# Nanobody substitutions against a YbaB/EbfC family protein

The nanobody covered a patch of strands and flanking helices, mixing acidic and hydrophobic side chains, on a YbaB/EbfC family nucleoid-associated protein from Bacteria candidate phyla. Structures and outcomes alike came from computer prediction, and none was measured.

Target: MFDKIKDLYHLKKQASALQKELSETIIEVTSPDDLIKVEMSCDQKVKSIHIDASYLDPSRQENLELQLKNVLASALSQSQQVAANKMKEMGGLEGLMGGM

Starting nanobody: QVQLVESGGGLVQAGGSLRLACIASGRTSSIYVMAWFRQAPGKEREFVAAIRWTFGRPYYGESVKGRFTISRDNAKNTVYLQMNRLKPEDTAVYFCAAADYKYVNYSRPEDYDFWGQGTQVTVSS

Backbone model:
Amino acid sequence: MFDKIKDLYHLKKQASALQKELSETIIEVTSPDDLIKVEMSCDQKVKSIHIDASYLDPSRQENLELQLKNVLASALSQSQQVAANKMKEMGGLEGLMGGM
Amino acid sequence: QVQLVESGGGLVQAGGSLRLACIASGRTSSIYVMAWFRQAPGKEREFVAAIRWTFGRPYYGESVKGRFTISRDNAKNTVYLQMNRLKPEDTAVYFCAAADYKYVNYSRPEDYDFWGQGTQVTVSS
């Protein structure tokens, strides 16, 4: 009984530490045309977006929408890669599941 | 290849203000993040503030949020720390740090590759 309670407590602490690490790890991703930039934490939260003022021209709306889709997709993909790498560094799934 | 030099430290009374500056030189085009850390005697280094070199919002340690403001002047390769409403517990050596890597845990000293020598800030009651 006490060993199972200790094991659950340690697993919960490890998961909390990983979540804290991911929330504090920030990436910057840029659209292919270099005119849109996204700052995202690796728990997949968008922190800021920069759009070049040249995109405030109404004639450029379709290009803006395309580049924004691309940069957001890239940010999500890169944040997932960083999260996977950090999970491995912290003992990965083996550590979270209590050893194998 | 990156040198960081802090300035602006000194003695100030509680409730007062100081502005620190950190001038970067060398291969500054490789910098992604600049940060301030502080270390009081007998304590571990504490994260104070960080800012990305290109864009984005600053990040602050919980103990300084609302009182300190980090800013940058990329033309001068300089990062500033405006410290308002200073308290005796803000007394420490303040270090400037820089990271040349795209992703950074901003509060983790091990993620920063370059460090200044530090500047002393002393807040008297």
């Amino acid at each position: 009984m006490f060993d199972k309670i200790k094991d659950l407590y340690h697993l919960k602490k490890q998961a909390s530490a990983l979540q804290k690490e991911l929330s504090e790890t920030i990436i910057e991703v840029t659209s292919p045309d270099d005119l849109i930039k996204v700052e995202m934490s690796c728990d997949q939260k968008v922190k800021s977006i920069h759009i070049d003022a040249s995109y405030l021209d109404p004639s450029r709306q379709e290009n803006l929408e395309l580049q924004l889709k691309n940069v957001l997709a890239s940010a999500l993909s890169q944040s997932q890669q960083v999260a996977a790498n950090k999970m491995k560094e912290m003992g990965g799934l083996e550590g979270l599941m209590g050893g194998m | 290849q990156v040198q960081l030099v802090e300035s602006g430290g000194g003695l100030v009374q509680a409730g007062g203000s100081l502005r620190l500056a950190c001038i970067a030189s060398g291969r500054t085009s490789s910098i992604y993040v600049m940060a301030w850390f502080r270390q009081a005697p007998g304590k571990e280094r504490e994260f104070v503030a960080a800012i990305r070199w290109t864009f984005g919002r600053p990040y602050y340690g919980e103990s300084v949020k609302g009182r300190f403001t980090i800013s940058r002047d990329n033309a001068k390769n300089t990062v500033y720390l405006q410290m308002n409403r200073l308290k005796p517990e803000d007394t420490a050596v303040y270090f400037c740090a820089a990271a040349d890597y795209k992703y950074v845990n901003y509060s983790r000293p091990e993620d920063y590759d370059f460090w200044g020598q530090g500047t002393q800030v002393t807040v008297s009651s």

Numbering runs sequentially along each chain, without an antibody scheme. Each candidate was compared with its parent, the best design up to then.

## Y to R at position 103, R to E at 108

In CDR3, Y103 lay against target T25, I27 and V82, while R108 formed a salt bridge with target E21. Predicted binding was weaker, with no reliable pose. Charge on a hydrophobic patch or an acid facing E21 could have been responsible.

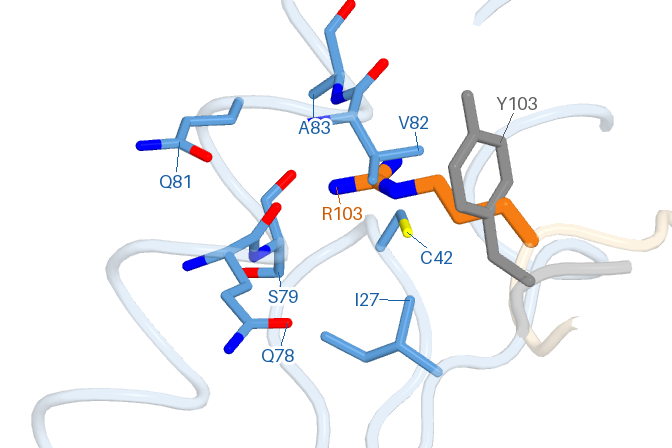
Y to R at 103, overlaid on the parent's pose near target I27 and V82, with the old side chain gray, the new orange and target residues blue. Here and below, any dashes link polar atoms that lie close in one sampled model; the description keeps to bonds found in a majority of the models.

## R to N at position 52, N to P at 105, Y to N at 106

R52 in CDR2 contacted target I26, E28 and E39. N105 hydrogen-bonded to target E21, and Y106 paired backbones with target E24. The trio was expected to hurt binding. No dependable pose emerged, though proline may have distorted the neighboring backbone pairing.

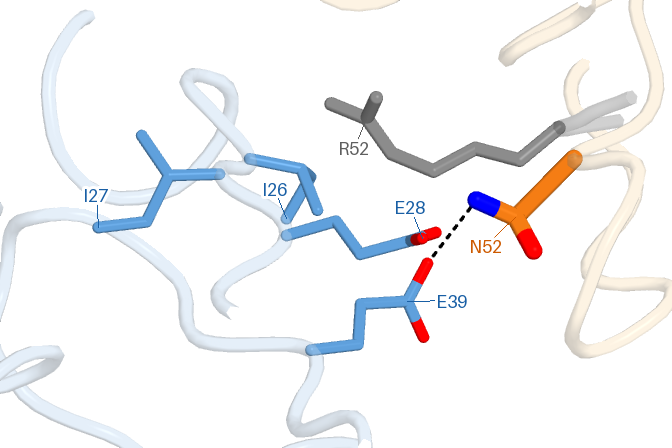
R to N at 52, near target I26, E28 and E39.

## N to R at position 105

Besides bonding to target E21, N105 rested on target E24. This substitution alone was predicted to diminish binding and left the pose uncertain. Despite the nearby acids, arginine perhaps fitted this spot less well than a compact amide.

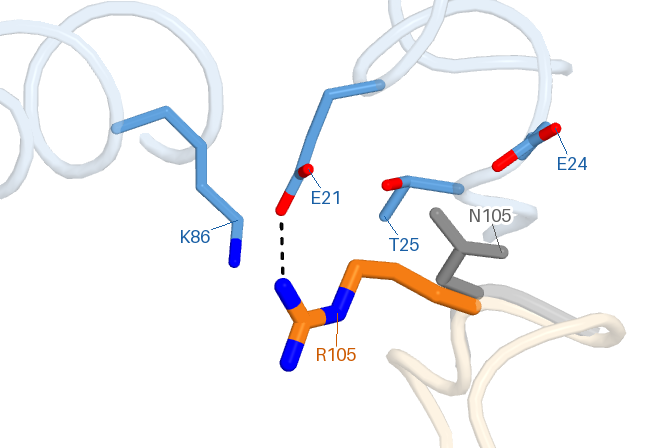
N to R at 105, near target E21 and E24.

## R to K at position 52, F to M at 55, Y to L at 106

R52 formed a salt bridge with target E39, F55 spanned target E28, K37, V38, E39 and H50, and Y106 covered target I26. The candidate was predicted to bind more weakly. Without a trustworthy pose, the cause remained unclear.

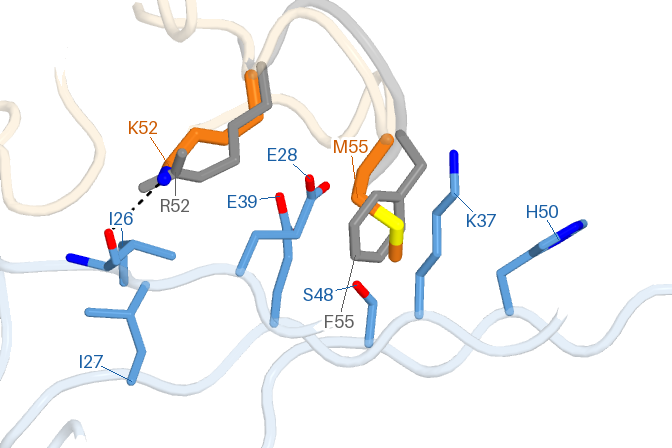
R to K at 52 and F to M at 55, near target E28, K37 and E39.

## R to T at position 57, Y to P at 101, K to T at 102

R57 only grazed target E39, K47 and S48, Y101 had no lasting contact, and K102 brushed target I26 through E28. Predicted binding was stronger, and this became the parent. T57 hydrogen-bonded to target E39 and S48, while P101 and T102 stayed peripheral. A short hydroxyl side chain plausibly suited that polar surface, although no substitution was isolated.

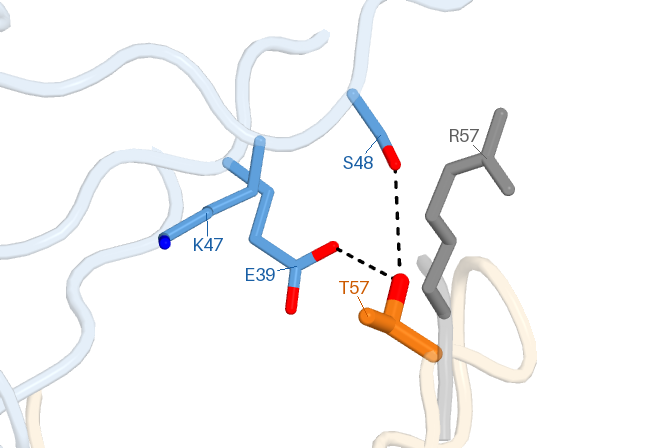
R to T at 57, near target E39, K47 and S48.

## N to Y at position 105, Y to F at 106

N105 hydrogen-bonded to target E21, including its backbone, and Y106 lay on target E24 and I26. The pair was predicted to diminish binding sharply. No pose was convincing, but bulk at 105 may again have been a problem.

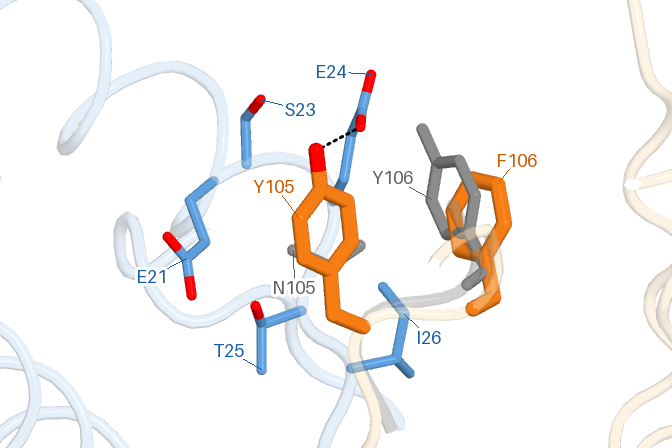
N to Y at 105 and Y to F at 106, near target E21, E24 and I26.

## T to P at position 102, V to P at 104, R to Y at 108

T102 made little contact, V104 paired backbones with target I26, and R108 bridged to target E21. Predicted binding was much weaker, and the pose was unresolved. Proline lacks a backbone NH and tyrosine lacks charge, so both strand pairing and the salt bridge may have suffered.

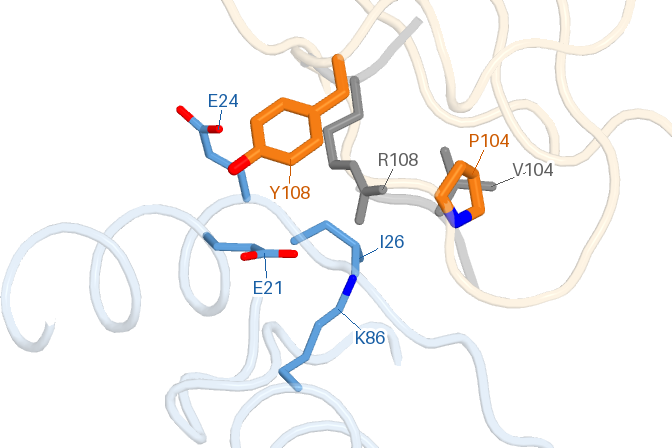
V to P at 104 and R to Y at 108, near target E21 and I26.

## F to L at position 55, Y to I at 103

F55 now spread over target K37 through E39 and S48 through H50, and Y103 touched target T25, I27 and V82. These substitutions were expected to help binding and were carried forward. L55 kept K37, E39 and H50, I103 kept I27 and V82, and binder T54 gained packing against target E28 and K37. Smaller hydrophobic residues possibly let the loops settle better.

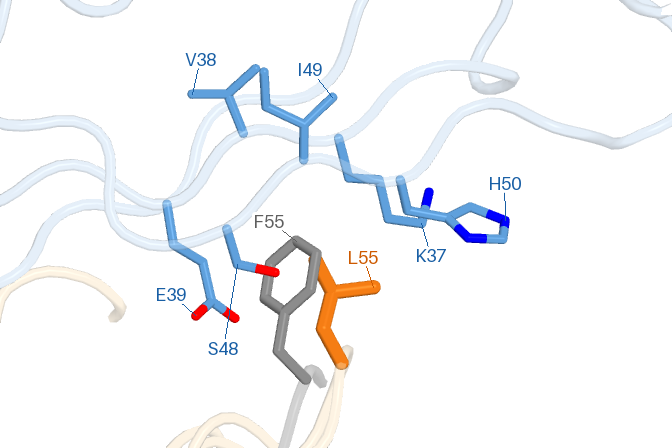
F to L at 55, near target K37, E39 and H50.

## L to Q at position 55, Y to N at 59

L55 sat on target K37, E39 and H50, and Y59 on target I26 and K47. The candidate was predicted to bind far more weakly. Q55 held only H50, adding a hydrogen bond, and N59 lost steady contact. One polar bond apparently could not replace that much nonpolar packing.

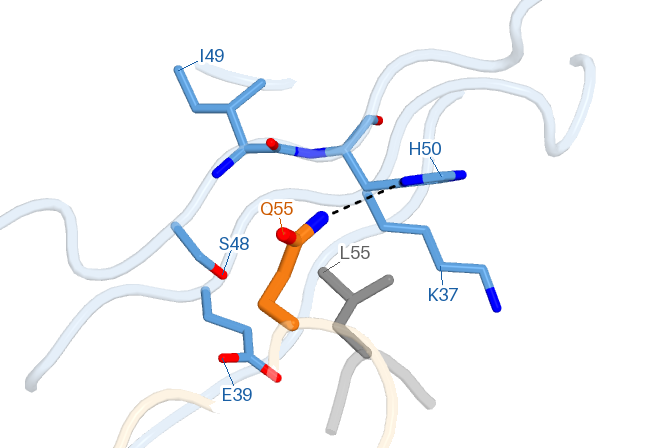
L to Q at 55, near target K37, E39 and H50.

## Y to F at position 32, L to I at 55

Y32 in CDR1 skimmed target E28, while L55 leaned on target K37, E39 and H50. Predicted binding was weaker. I55 kept the same partners, F32 had none, and binder Y59 left target K47. Hydrogen bonds appeared elsewhere, so the contacts offered no clear explanation.

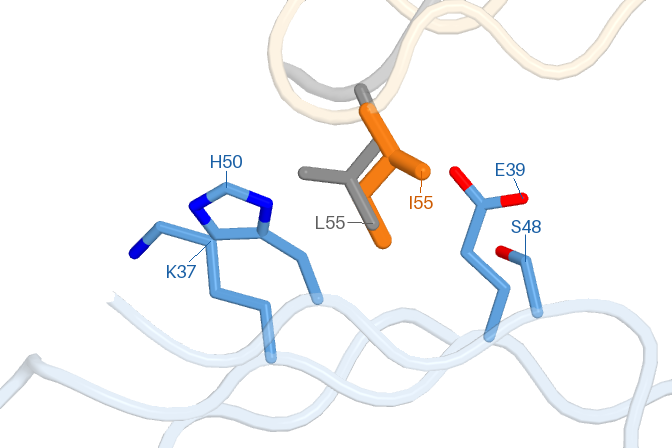
L to I at 55, near target K37, E39 and H50.

## Y to T at position 32, T to R at 54

Y32 was marginal, whereas T54 hydrogen-bonded to target E28 and touched target K37. The pair was predicted to boost binding and gave the next parent. R54 formed a salt bridge with E28, T32 stayed marginal, and binder T102 gained a backbone bond to E28. Charge pairing was a plausible contributor, though untested alone.

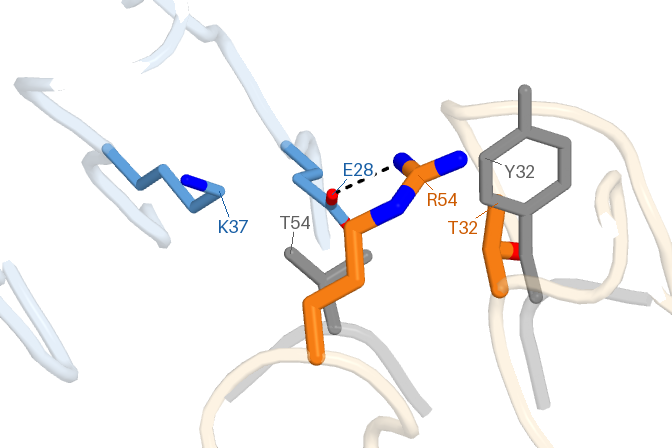
Y to T at 32 and T to R at 54, near target E28 and K37.

## T to N at position 32, T to W at 102

T32 scarcely reached target E28, but T102 paired with its backbone. The change was expected to hurt binding badly. N32 made no steady contact, and W102 lost the backbone bond, suggesting that the large ring disturbed strand pairing.

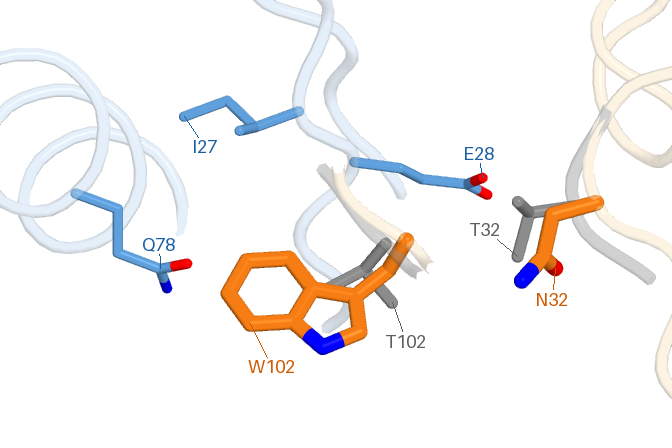
T to N at 32 and T to W at 102, near target I27 and E28.

## T to H at position 32, Y to A at 106, S to Y at 107

T32 sat at the fringe, Y106 paired with target E24 and covered target I26, and S107 hydrogen-bonded to E24. Predicted binding was far weaker. H32 remained peripheral, A106 hardly met E24, and Y107 touched it without a hydrogen bond. Loosening this end of CDR3 was the likely cost.

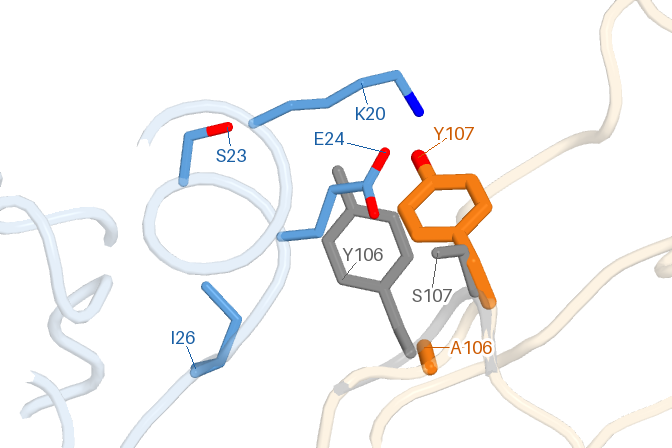
Y to A at 106 and S to Y at 107, near target E24 and I26.

## R to L at position 52

In this parent, R52 lay on target I26 and E39 and formed a salt bridge with target E28. Leucine was predicted to diminish binding. It kept the packing without the bridge, and binder L55 slipped off target K37 and E39. A purely nonpolar side chain probably suited these acidic neighbors poorly.

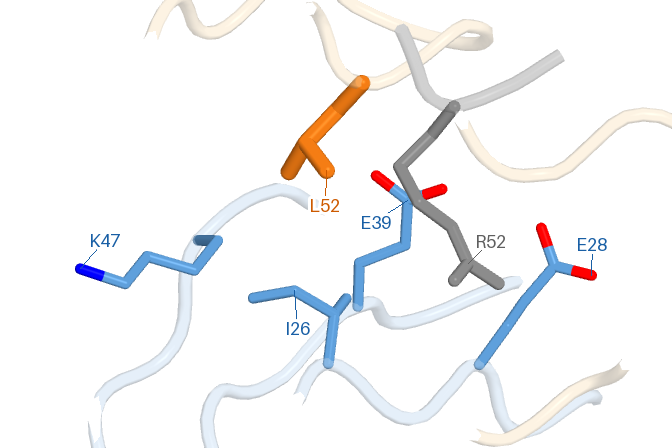
R to L at 52, near target I26, E28 and E39.

## R to E at position 52, Y to F at 59

R52 bridged to target E28, and Y59 rested on target I26. The candidate was predicted to bind much more weakly, with no credible pose. Repulsion from target E28 and E39 seemed likely, though the missing hydroxyl at 59 could also have mattered.

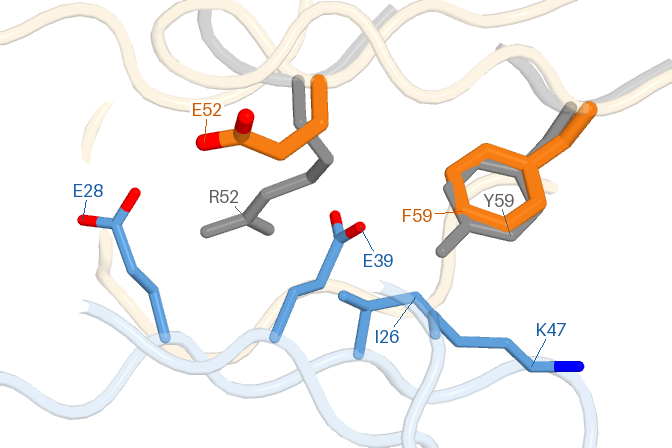
R to E at 52 and Y to F at 59, near target I26, E28 and E39.

## T to S at position 57, N to V at 105

T57 hydrogen-bonded to target E39, and N105 contacted target E24 and T25. These substitutions were expected to hurt binding greatly. The pose was again uncertain, as in every candidate that replaced N105, hinting that this position was restrictive.

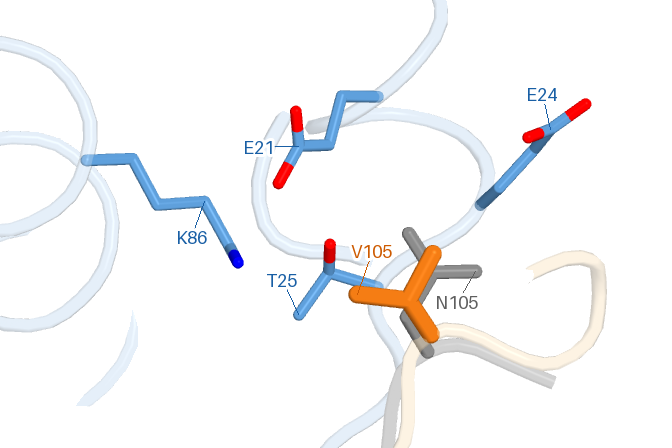
N to V at 105, near target E21, E24 and T25.

## R to S at position 52

R52 still touched target I26 and E39 and paired with target E28. With serine, predicted binding was stronger, and the substitution was kept. S52 and binder Y59 both hydrogen-bonded to E39, while binder R54 gained packing on E28. The salt bridge from 52 was thus dispensable here, and serine, unlike leucine, may have offered both room and a polar partner.

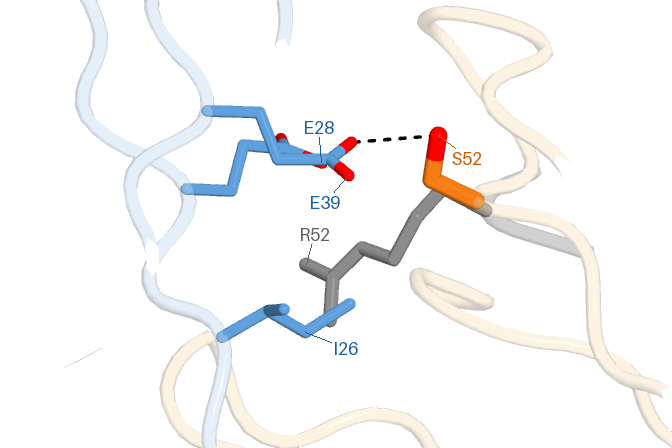
R to S at 52, near target I26, E28 and E39.

## L to E at position 55, T to D at 57

L55 covered target K37, E39, S48 and H50, while T57 lightly touched target E39, K47 and S48. The pair was predicted to diminish binding severely. E55 lost K37, D57 bonded to S48 but sat near E39, and binder Y59 lost its bond to E39. Crowding negative charges together was the probable cause.

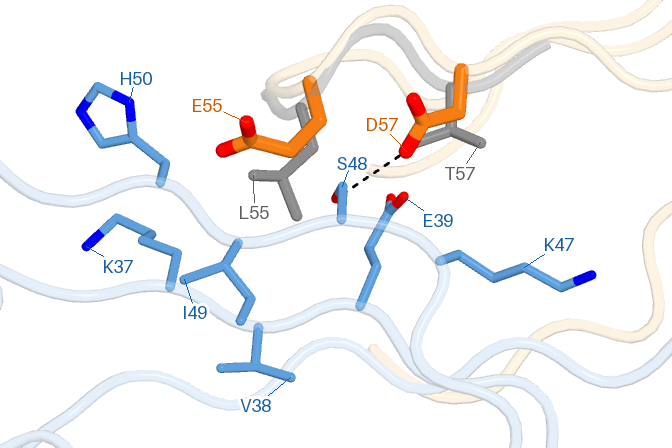
L to E at 55 and T to D at 57, near target K37, E39 and S48.

## The final design and what the predictions favor

The best design was the candidate with R to S at position 52. It also carried T32, R54, L55, T57, P101, T102 and I103, and was predicted to bind far more tightly than the start, in a confidently modelled pose.

Final nanobody: QVQLVESGGGLVQAGGSLRLACIASGRTSSITVMAWFRQAPGKEREFVAAISWRLGTPYYGESVKGRFTISRDNAKNTVYLQMNRLKPEDTAVYFCAAADPTIVNYSRPEDYDFWGQGTQVTVSS

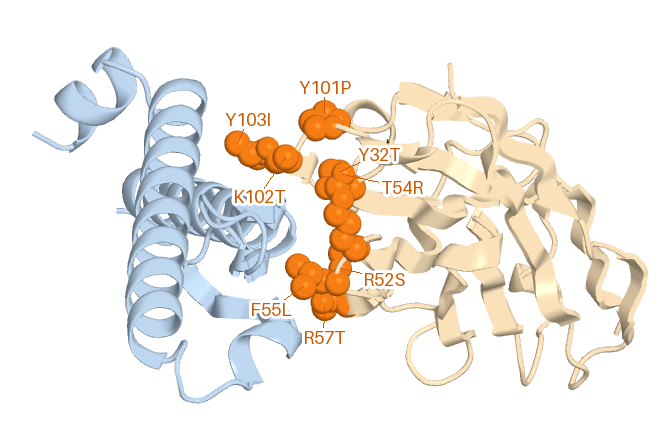
The final complex, with the target pale blue, the binder pale orange and side chains differing from the start as orange spheres.

The predictions favored a CDR3 that extended the target's sheet, with binder T102, V104 and Y106 pairing backbones with target E28, I26 and E24. Around that pairing, they favored hydrophobic I103 on target I27 and V82, compact polar N105 and S107 beside E24, and positive R108 facing E21.

In CDR2, they favored arginine at 54 for target E28, leucine at 55 across target K37 and H50, and hydroxyls at 52 and 59 for target E39, with Y59 also covering I26. They disfavored acids near E28 or E39, polar residues at 55, proline at 104, tryptophan at 102, and replacing N105 or Y106, although most of those warnings came from combined substitutions.